# Fitting an antibody Fv to ribosomal protein uL23

Large ribosomal subunit protein uL23 of *Brevibacillus brevis* presents a surface on which aromatic and aliphatic side chains lie among acidic and basic ones. A binder must cover the nonpolar groups without stranding the charges, and must replace the hydrogen bonds that polar atoms lose as water leaves. All structures and binding effects described here are computed, and none is measured.

Target sequence: MKSLHDVLKRPVITERTTDMMAEKKYVFEVPLKANKTEIKQAVEKVFGVKVEAVNTVRVPAKPKRYGKYSGYTSEWKKAIVKLTDDSKELAFYEGV

Starting antibody Fv: VH: EVQLVQSGAEVKKPGESLKISCKGSGYSFTIYAIGWVRQMPGKGLEWMGMIRPSNSKTYYSEKFKVQVTISADKSISTAYLQWSSLKASDTAMYYCARLNYKQMGTMDYWGQGTLVTVSS VL: DIVMTQTPLSLSVTPGQPASISCRSSQSLQLFKYIYLLHWYLQKPGQSPQLLIYEASNRFSGVPDRFSGSGSGTDFTLKISRVEAEDVGVYYCMQSRKKPYTFGQGTKVEIK

Computed backbone of the complex, before any changes:
Amino acid sequence: MKSLHDVLKRPVITERTTDMMAEKKYVFEVPLKANKTEIKQAVEKVFGVKVEAVNTVRVPAKPKRYGKYSGYTSEWKKAIVKLTDDSKELAFYEGV
Amino acid sequence: EVQLVQSGAEVKKPGESLKISCKGSGYSFTIYAIGWVRQMPGKGLEWMGMIRPSNSKTYYSEKFKVQVTISADKSISTAYLQWSSLKASDTAMYYCARLNYKQMGTMDYWGQGTLVTVSS
Amino acid sequence: DIVMTQTPLSLSVTPGQPASISCRSSQSLQLFKYIYLLHWYLQKPGQSPQLLIYEASNRFSGVPDRFSGSGSGTDFTLKISRVEAEDVGVYYCMQSRKKPYTFGQGTKVEIK
């Protein structure tokens, strides 16, 4: 059975995503094959909130160097999750 | 360097009011929440609650919700814990700590503690 | 509230020997696939608590590598590979998965 935590890999925390929290938007790393419905359900169940919208962005593999060799970073997907206006803020951040 | 400096020890009688302080420096005070922790003599740590200084939003552990008030004045980077009517059972060490949002609620820097003694 | 249970409550260790402290929670502390919201603090005699380990296994800045954390779900362990005199104090686990945040009862570590 797939755990809800298999969908939400980690939060994406930057200056920009911290500013987005004021608009009740939160950014997570998710599996490449996760769809918007799975992400919505995971966020709602894990945090006890209501999700208004989910947008996903694939972050492509990037060239990277390692000594004399070159290769690529792994491709990954981020999810931008907008909560409904009457939802509580996500408590796990404890700031903003 | 990040510092949390608390007000000095207090000796009080039952029924008196008290407001103790926690001043943060060396970081942007409004970005991090401040938590309060009680340690009764010879006992463990108890999380009392927290405040987000940017909007004064508070959360209280149910045990402490009626007993104390948590507040902040962001213009002087200071959080407060106060009692309107102290009881002998309020005798304890009280710590403030900075809640680190990037490490999801860890208390990464702590004040030195304020010893509050309530006796007749 | 999530109840945190530490074992043992007291531990007497010969200098240079390992120590192990268990912390169990009444509910899963997993928030994300890789993140368990379980943290370890040390309160040395006469001092404020200090953060040792965050998110189950990450050492806080300046913490010696003889300290390590592990575990998942509801079961977590703090290990000290070789106890030194400066490691004396009371160790607490704490969860931040759900408010109110809660501590374990503490484990007093002494040198015998």

Numbering is sequential along each chain, and binder residues are labelled heavy or light. Each design is made from the best design so far and compared with it.

## Light Gln30Arg

For the light Gln30Arg variant, predicted affinity stays level with that of the starting design. The start has no reliably modelled binding mode, whereas here the arginine lies against target His5 and forms a salt bridge with target Asp6. These contacts bring no evident advantage, and the mutation is not retained.

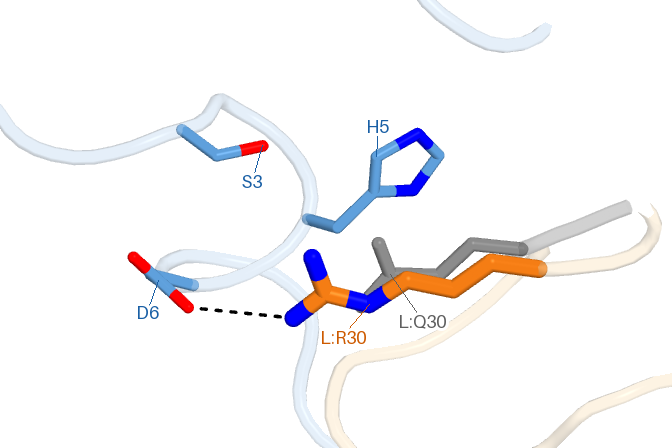
Light Gln30Arg, with the old side chain in gray, the new one in orange, and target Ser3, His5 and Asp6 in blue. Dashes in these pictures mark polar contacts in a single prediction; the text counts only contacts that most of the models share.

## Heavy Lys102Met

Heavy Lys102Met yields a binder predicted to be looser than the start. It removes a positive charge from CDR-H3, but neither version can be placed with confidence, so contacts cannot explain the loss. The lysine stays.

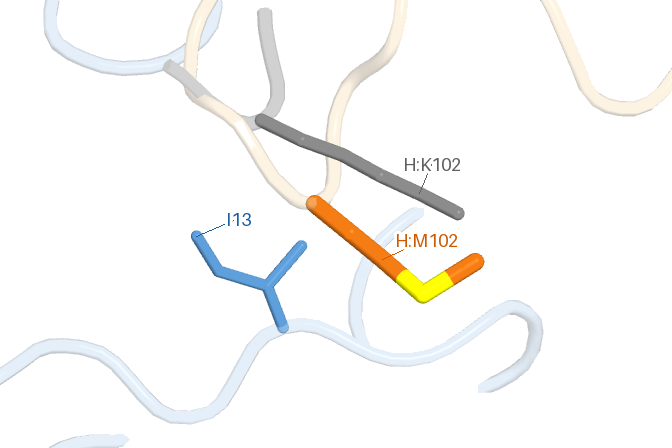
Heavy Lys102Met beside target Ile13.

## Heavy Ser54Lys

Heavy Ser54Lys, in CDR-H2, leaves computed binding about as it is. The serine's partners are uncertain, while the longer, cationic lysine reaches target Asp19 in a salt bridge. The starting design remains the best so far.

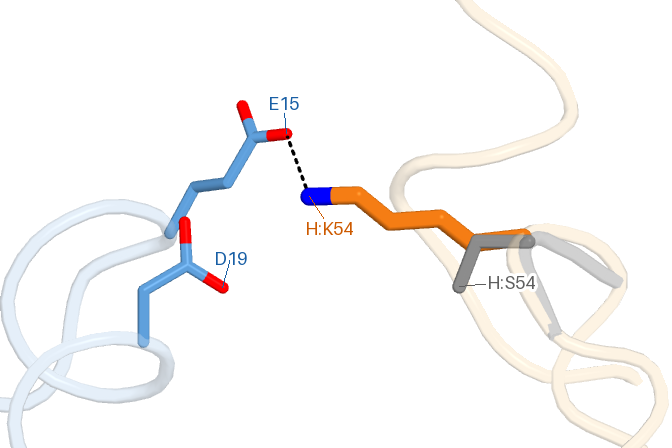
Heavy Ser54Lys near target Glu15 and Asp19, with the old binder laid onto the new pose.

## Light Phe32Ser

Light Phe32Ser is expected to bind more loosely than the start. Trading an aromatic ring for a small polar group may sacrifice nonpolar burial, although neither complex is defined well enough to show this. The phenylalanine is kept.

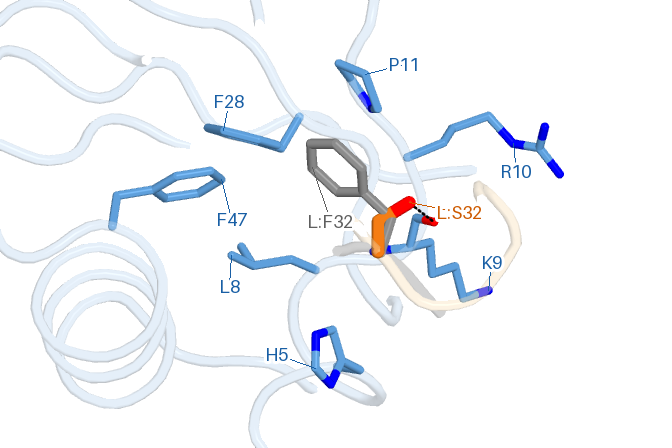
Light Phe32Ser among target Leu8, Pro11, Phe28 and Phe47.

## Heavy Ser54Lys and light Lys99Ser

The design combining heavy Ser54Lys and light Lys99Ser outperforms the start in predicted binding. It adopts a defined pose in which heavy Lys54 pairs with target Asp19 and light Ser99, in CDR-L3, hydrogen-bonds to target Glu94. Because the heavy mutation alone makes little difference, the serine appears to contribute, either independently or together with it. Both mutations are carried forward.

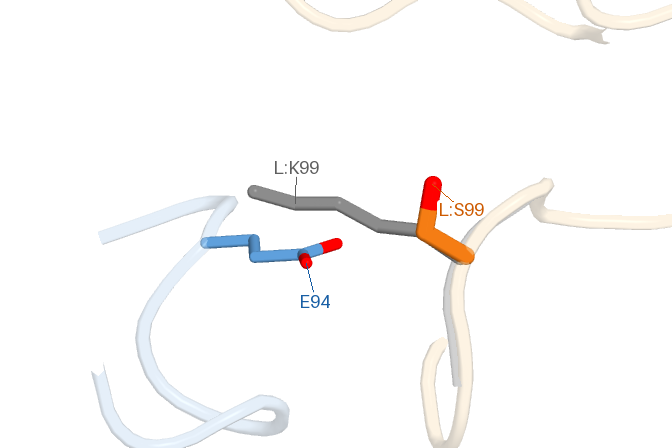
Light Lys99Ser near target Glu94, with the old binder laid onto the new pose.

## Light Phe32Tyr

With light Phe32Tyr, modelled association deteriorates sharply. In the best design so far, this CDR-L1 ring nestles among target Leu8, Lys9, Arg10, Pro11, Phe28 and Phe92; with tyrosine, the binder's placement becomes uncertain. The added hydroxyl plausibly finds too little room, or no polar partner, in a largely hydrophobic pocket. The mutation is dropped.

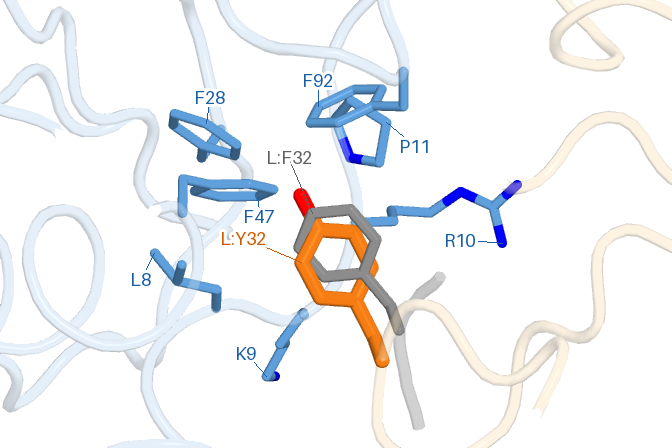
Light Phe32Tyr among target Leu8, Pro11, Phe28, Phe47 and Phe92.

## Heavy Lys54Thr

For heavy Lys54Thr, predicted affinity falls. The salt bridge to target Asp19 gives way to a marginal contact, as suits a short, neutral side chain. Charge and reach therefore seem useful in this background, even though lysine adds little to the starting design. Lysine is retained.

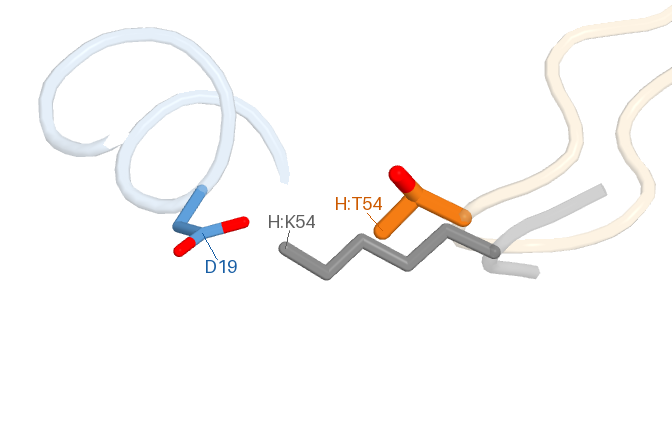
Heavy Lys54Thr beside target Asp19.

## Light Leu31Tyr

Light Leu31Tyr produces a binder computed to be far looser than the best design so far. The CDR-L1 leucine rests against target Phe92, whereas the tyrosine variant has no dependable pose. A larger, rigid side chain with a polar tip may not fit this space, and leucine stays.

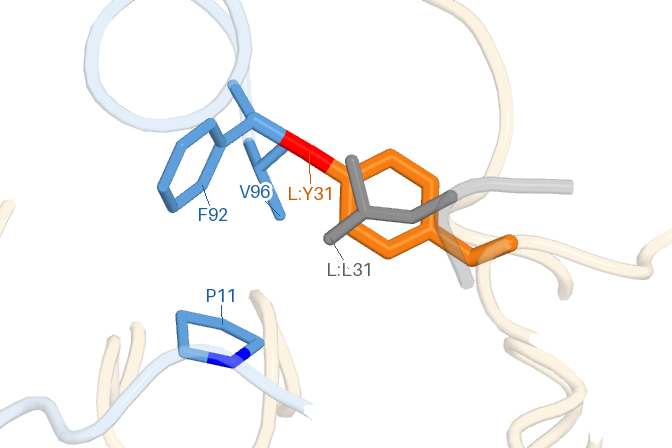
Light Leu31Tyr near target Pro11, Phe92 and Val96.

## Heavy Tyr101Leu

Heavy Tyr101Leu, in CDR-H3, weakens predicted binding. Tyrosine spreads across target Ile13, Thr14, Glu15, Thr18 and Val96, of which leucine keeps only the nonpolar Ile13 and Val96. Light Phe32 also loses contact with target Phe92. The broad phenolic ring seems better suited to this mixed surface and is kept.

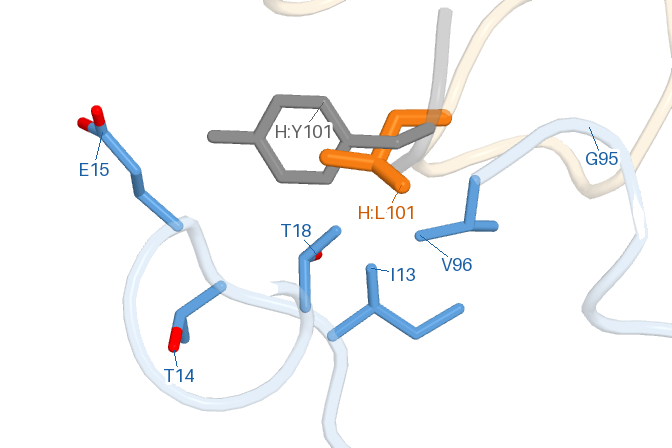
Heavy Tyr101Leu with target Ile13, Thr14, Glu15, Thr18 and Val96.

## Light Tyr101Arg

Light Tyr101Arg is expected to bind more tightly than the best design so far. Local contacts do not explain this: the CDR-L3 tyrosine hydrogen-bonds to the backbone of target Gly95, which arginine merely grazes.

Elsewhere, light Gln30 meets target His5 and light Leu37 meets target Phe92, while light Phe32 parts from that ring and heavy Arg52 loses its salt bridge to target Glu89. The benefit may lie in this wider rearrangement. The mutation is carried forward.

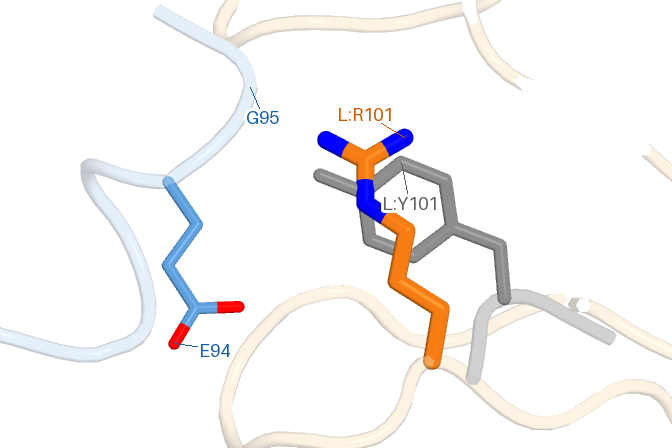
Light Tyr101Arg beside target Glu94 and Gly95.

## Light Arg97Val

The light Arg97Val variant surpasses the best design so far in computed binding. The CDR-L3 arginine leans on target Phe47, whereas valine only brushes target Ala91 and Phe92. The gains appear in CDR-L1, where light Phe32 regains target Phe92 and light Lys33 forms main-chain hydrogen bonds with the backbone of target Leu8 and Lys9. Removing a long, charged side chain may let this loop settle against the target strand. Valine is adopted.

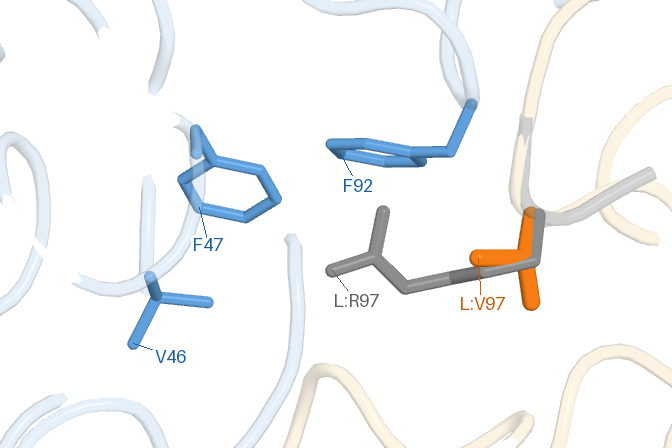
Light Arg97Val near target Val46, Phe47 and Phe92.

## Light Phe32Asn

With light Phe32Asn, predicted association worsens greatly. The ring's packing, which now includes target Phe47, is replaced by hydrogen bonds to the backbone of target Leu8 and Lys9, and the pose shifts.

Heavy Ala33 and Tyr59 gain contact with target Gly95 and Glu89, respectively, and heavy Lys54 pairs with target Glu15. However, heavy Ile31 leaves that glutamate, and heavy Arg52 loses its hydrogen bonds to the backbone of target Tyr93 and Glu94. Together with the serine and tyrosine variants, this suggests that the pocket prefers a wholly nonpolar ring. Phenylalanine stays.

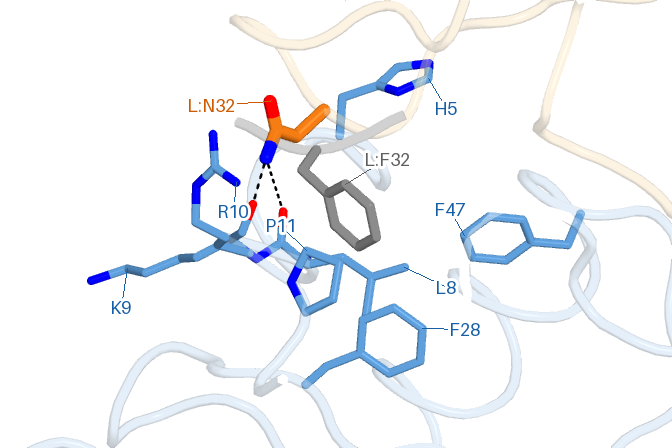
Light Phe32Asn among target Leu8, Lys9, Pro11, Phe28 and Phe47.

## Light Gln30Arg in a new background

For light Gln30Arg, predicted affinity now rises. Glutamine only skims target His5; arginine lies against it, adds a backbone hydrogen bond to it and forms a salt bridge with target Asp6. Light Lys33 also gains contact with that aspartate. The same mutation is neutral in the starting design, so the ion pair may help only once CDR-L1 is well seated. It is carried forward.

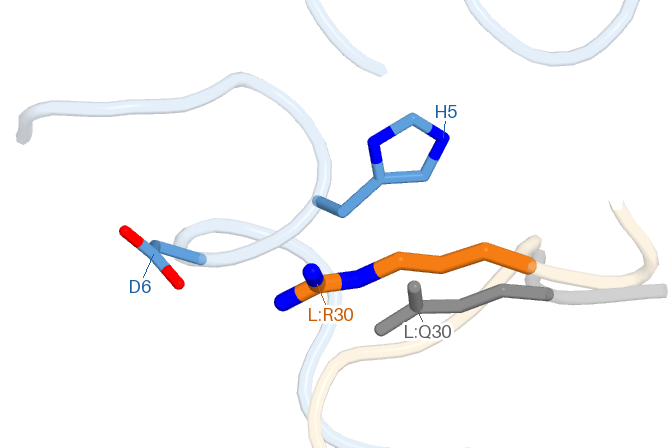
Light Gln30Arg beside target His5 and Asp6.

## Light Lys33Glu

Light Lys33Glu gives a binder modelled as looser than the best design so far. The main-chain hydrogen bonds to target His5, Leu8 and Lys9 survive, and light Tyr34 even gains a hydrogen bond to target Lys9. The new carboxylate, however, sits close to target Asp6, making repulsion the likely cost. Lysine is kept.

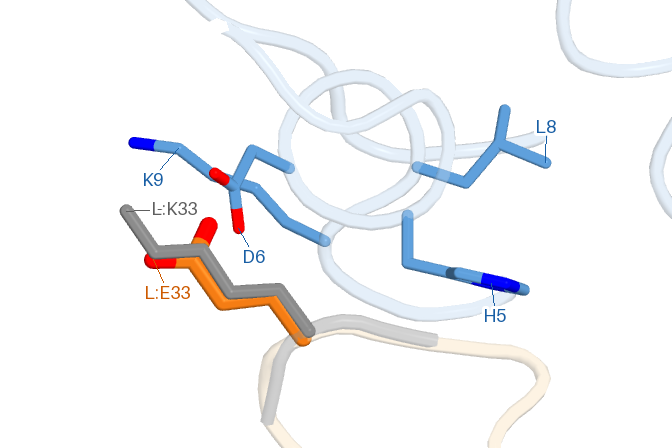
Light Lys33Glu with target His5, Asp6, Leu8 and Lys9.

## Heavy Gly105Pro

Heavy Gly105Pro, in CDR-H3, weakens computed binding. Proline presses against target Gly95 and Val96, which glycine scarcely reaches, so lost contact is not the explanation. Its ring may instead restrict a backbone conformation that glycine allows. Glycine stays.

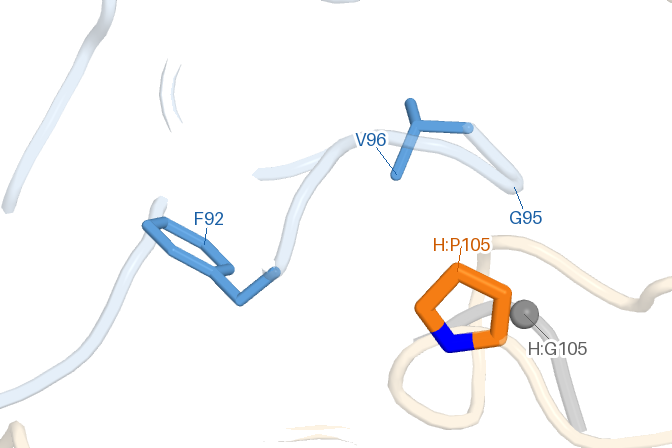
Heavy Gly105Pro near target Phe92, Gly95 and Val96.

## Heavy Ile31Phe and light Val97Leu

Heavy Ile31Phe with light Val97Leu is expected to bind far more loosely than the best design so far. Both positions keep their partners: target Glu15 for the CDR-H1 residue and, faintly, target Ala91 and Phe92 for the CDR-L3 residue. Yet light Lys33 and Tyr34 lose their main-chain hydrogen bonds to target Lys9, and light Lys33 no longer rests against it. Added bulk may displace CDR-L1, but the effect cannot be assigned to either mutation alone. Neither is retained.

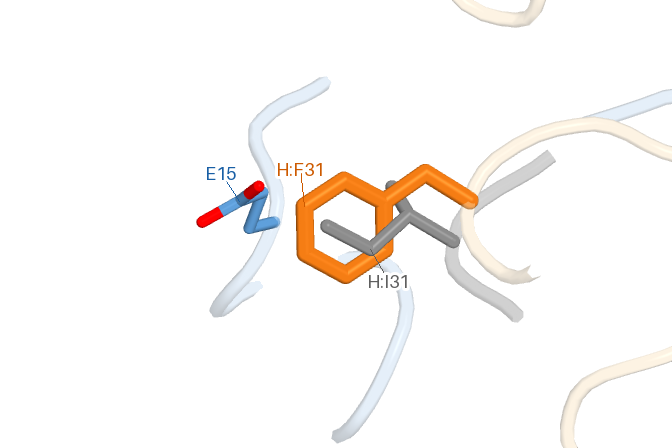
Heavy Ile31Phe beside target Glu15.

## The best design and what the target favors

The best design overall carries heavy Ser54Lys and light Gln30Arg, Arg97Val, Lys99Ser and Tyr101Arg. It is predicted to bind far better than the start, through a confidently modelled interface.

Its sequence is: VH: EVQLVQSGAEVKKPGESLKISCKGSGYSFTIYAIGWVRQMPGKGLEWMGMIRPKNSKTYYSEKFKVQVTISADKSISTAYLQWSSLKASDTAMYYCARLNYKQMGTMDYWGQGTLVTVSS VL: DIVMTQTPLSLSVTPGQPASISCRSSQSLRLFKYIYLLHWYLQKPGQSPQLLIYEASNRFSGVPDRFSGSGSGTDFTLKISRVEAEDVGVYYCMQSVKSPRTFGQGTKVEIK

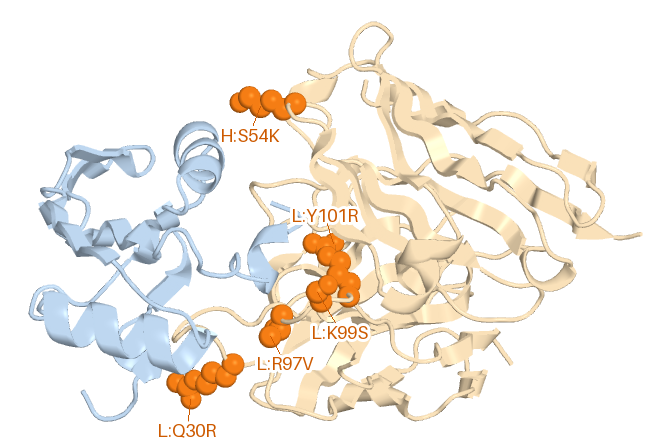
The final complex, with the target in pale blue, the binder in pale orange and side chains that differ from the start as orange spheres.

The predictions favor a nonpolar anchor in CDR-L1, with light Phe32 in the pocket around target Pro11 and Phe28, and light Leu31 against target Phe47 and Phe92. Beside it, the backbone of light Lys33 and Tyr34 pairs with that of target Lys9, apparently helped by a compact valine at light position 97. In CDR-H3, they favor the broad ring of heavy Tyr101 and glycine at heavy position 105.

Around these contacts, the target's acidic groups are best met by long cations or a small hydrogen-bond donor: light Arg30 and Lys33 at target Asp6, heavy Lys54 at target Asp19, and light Ser99 at target Glu94. The added salt bridges seem to help only when the rest of the interface fits. Arginine is also preferred to tyrosine at light position 101, for unclear reasons.

The predictions disfavor polar groups in the phenylalanine pocket, tyrosine at light position 31, negative charge beside target Asp6, proline at heavy position 105, and enlarging heavy position 31 and light position 97 together.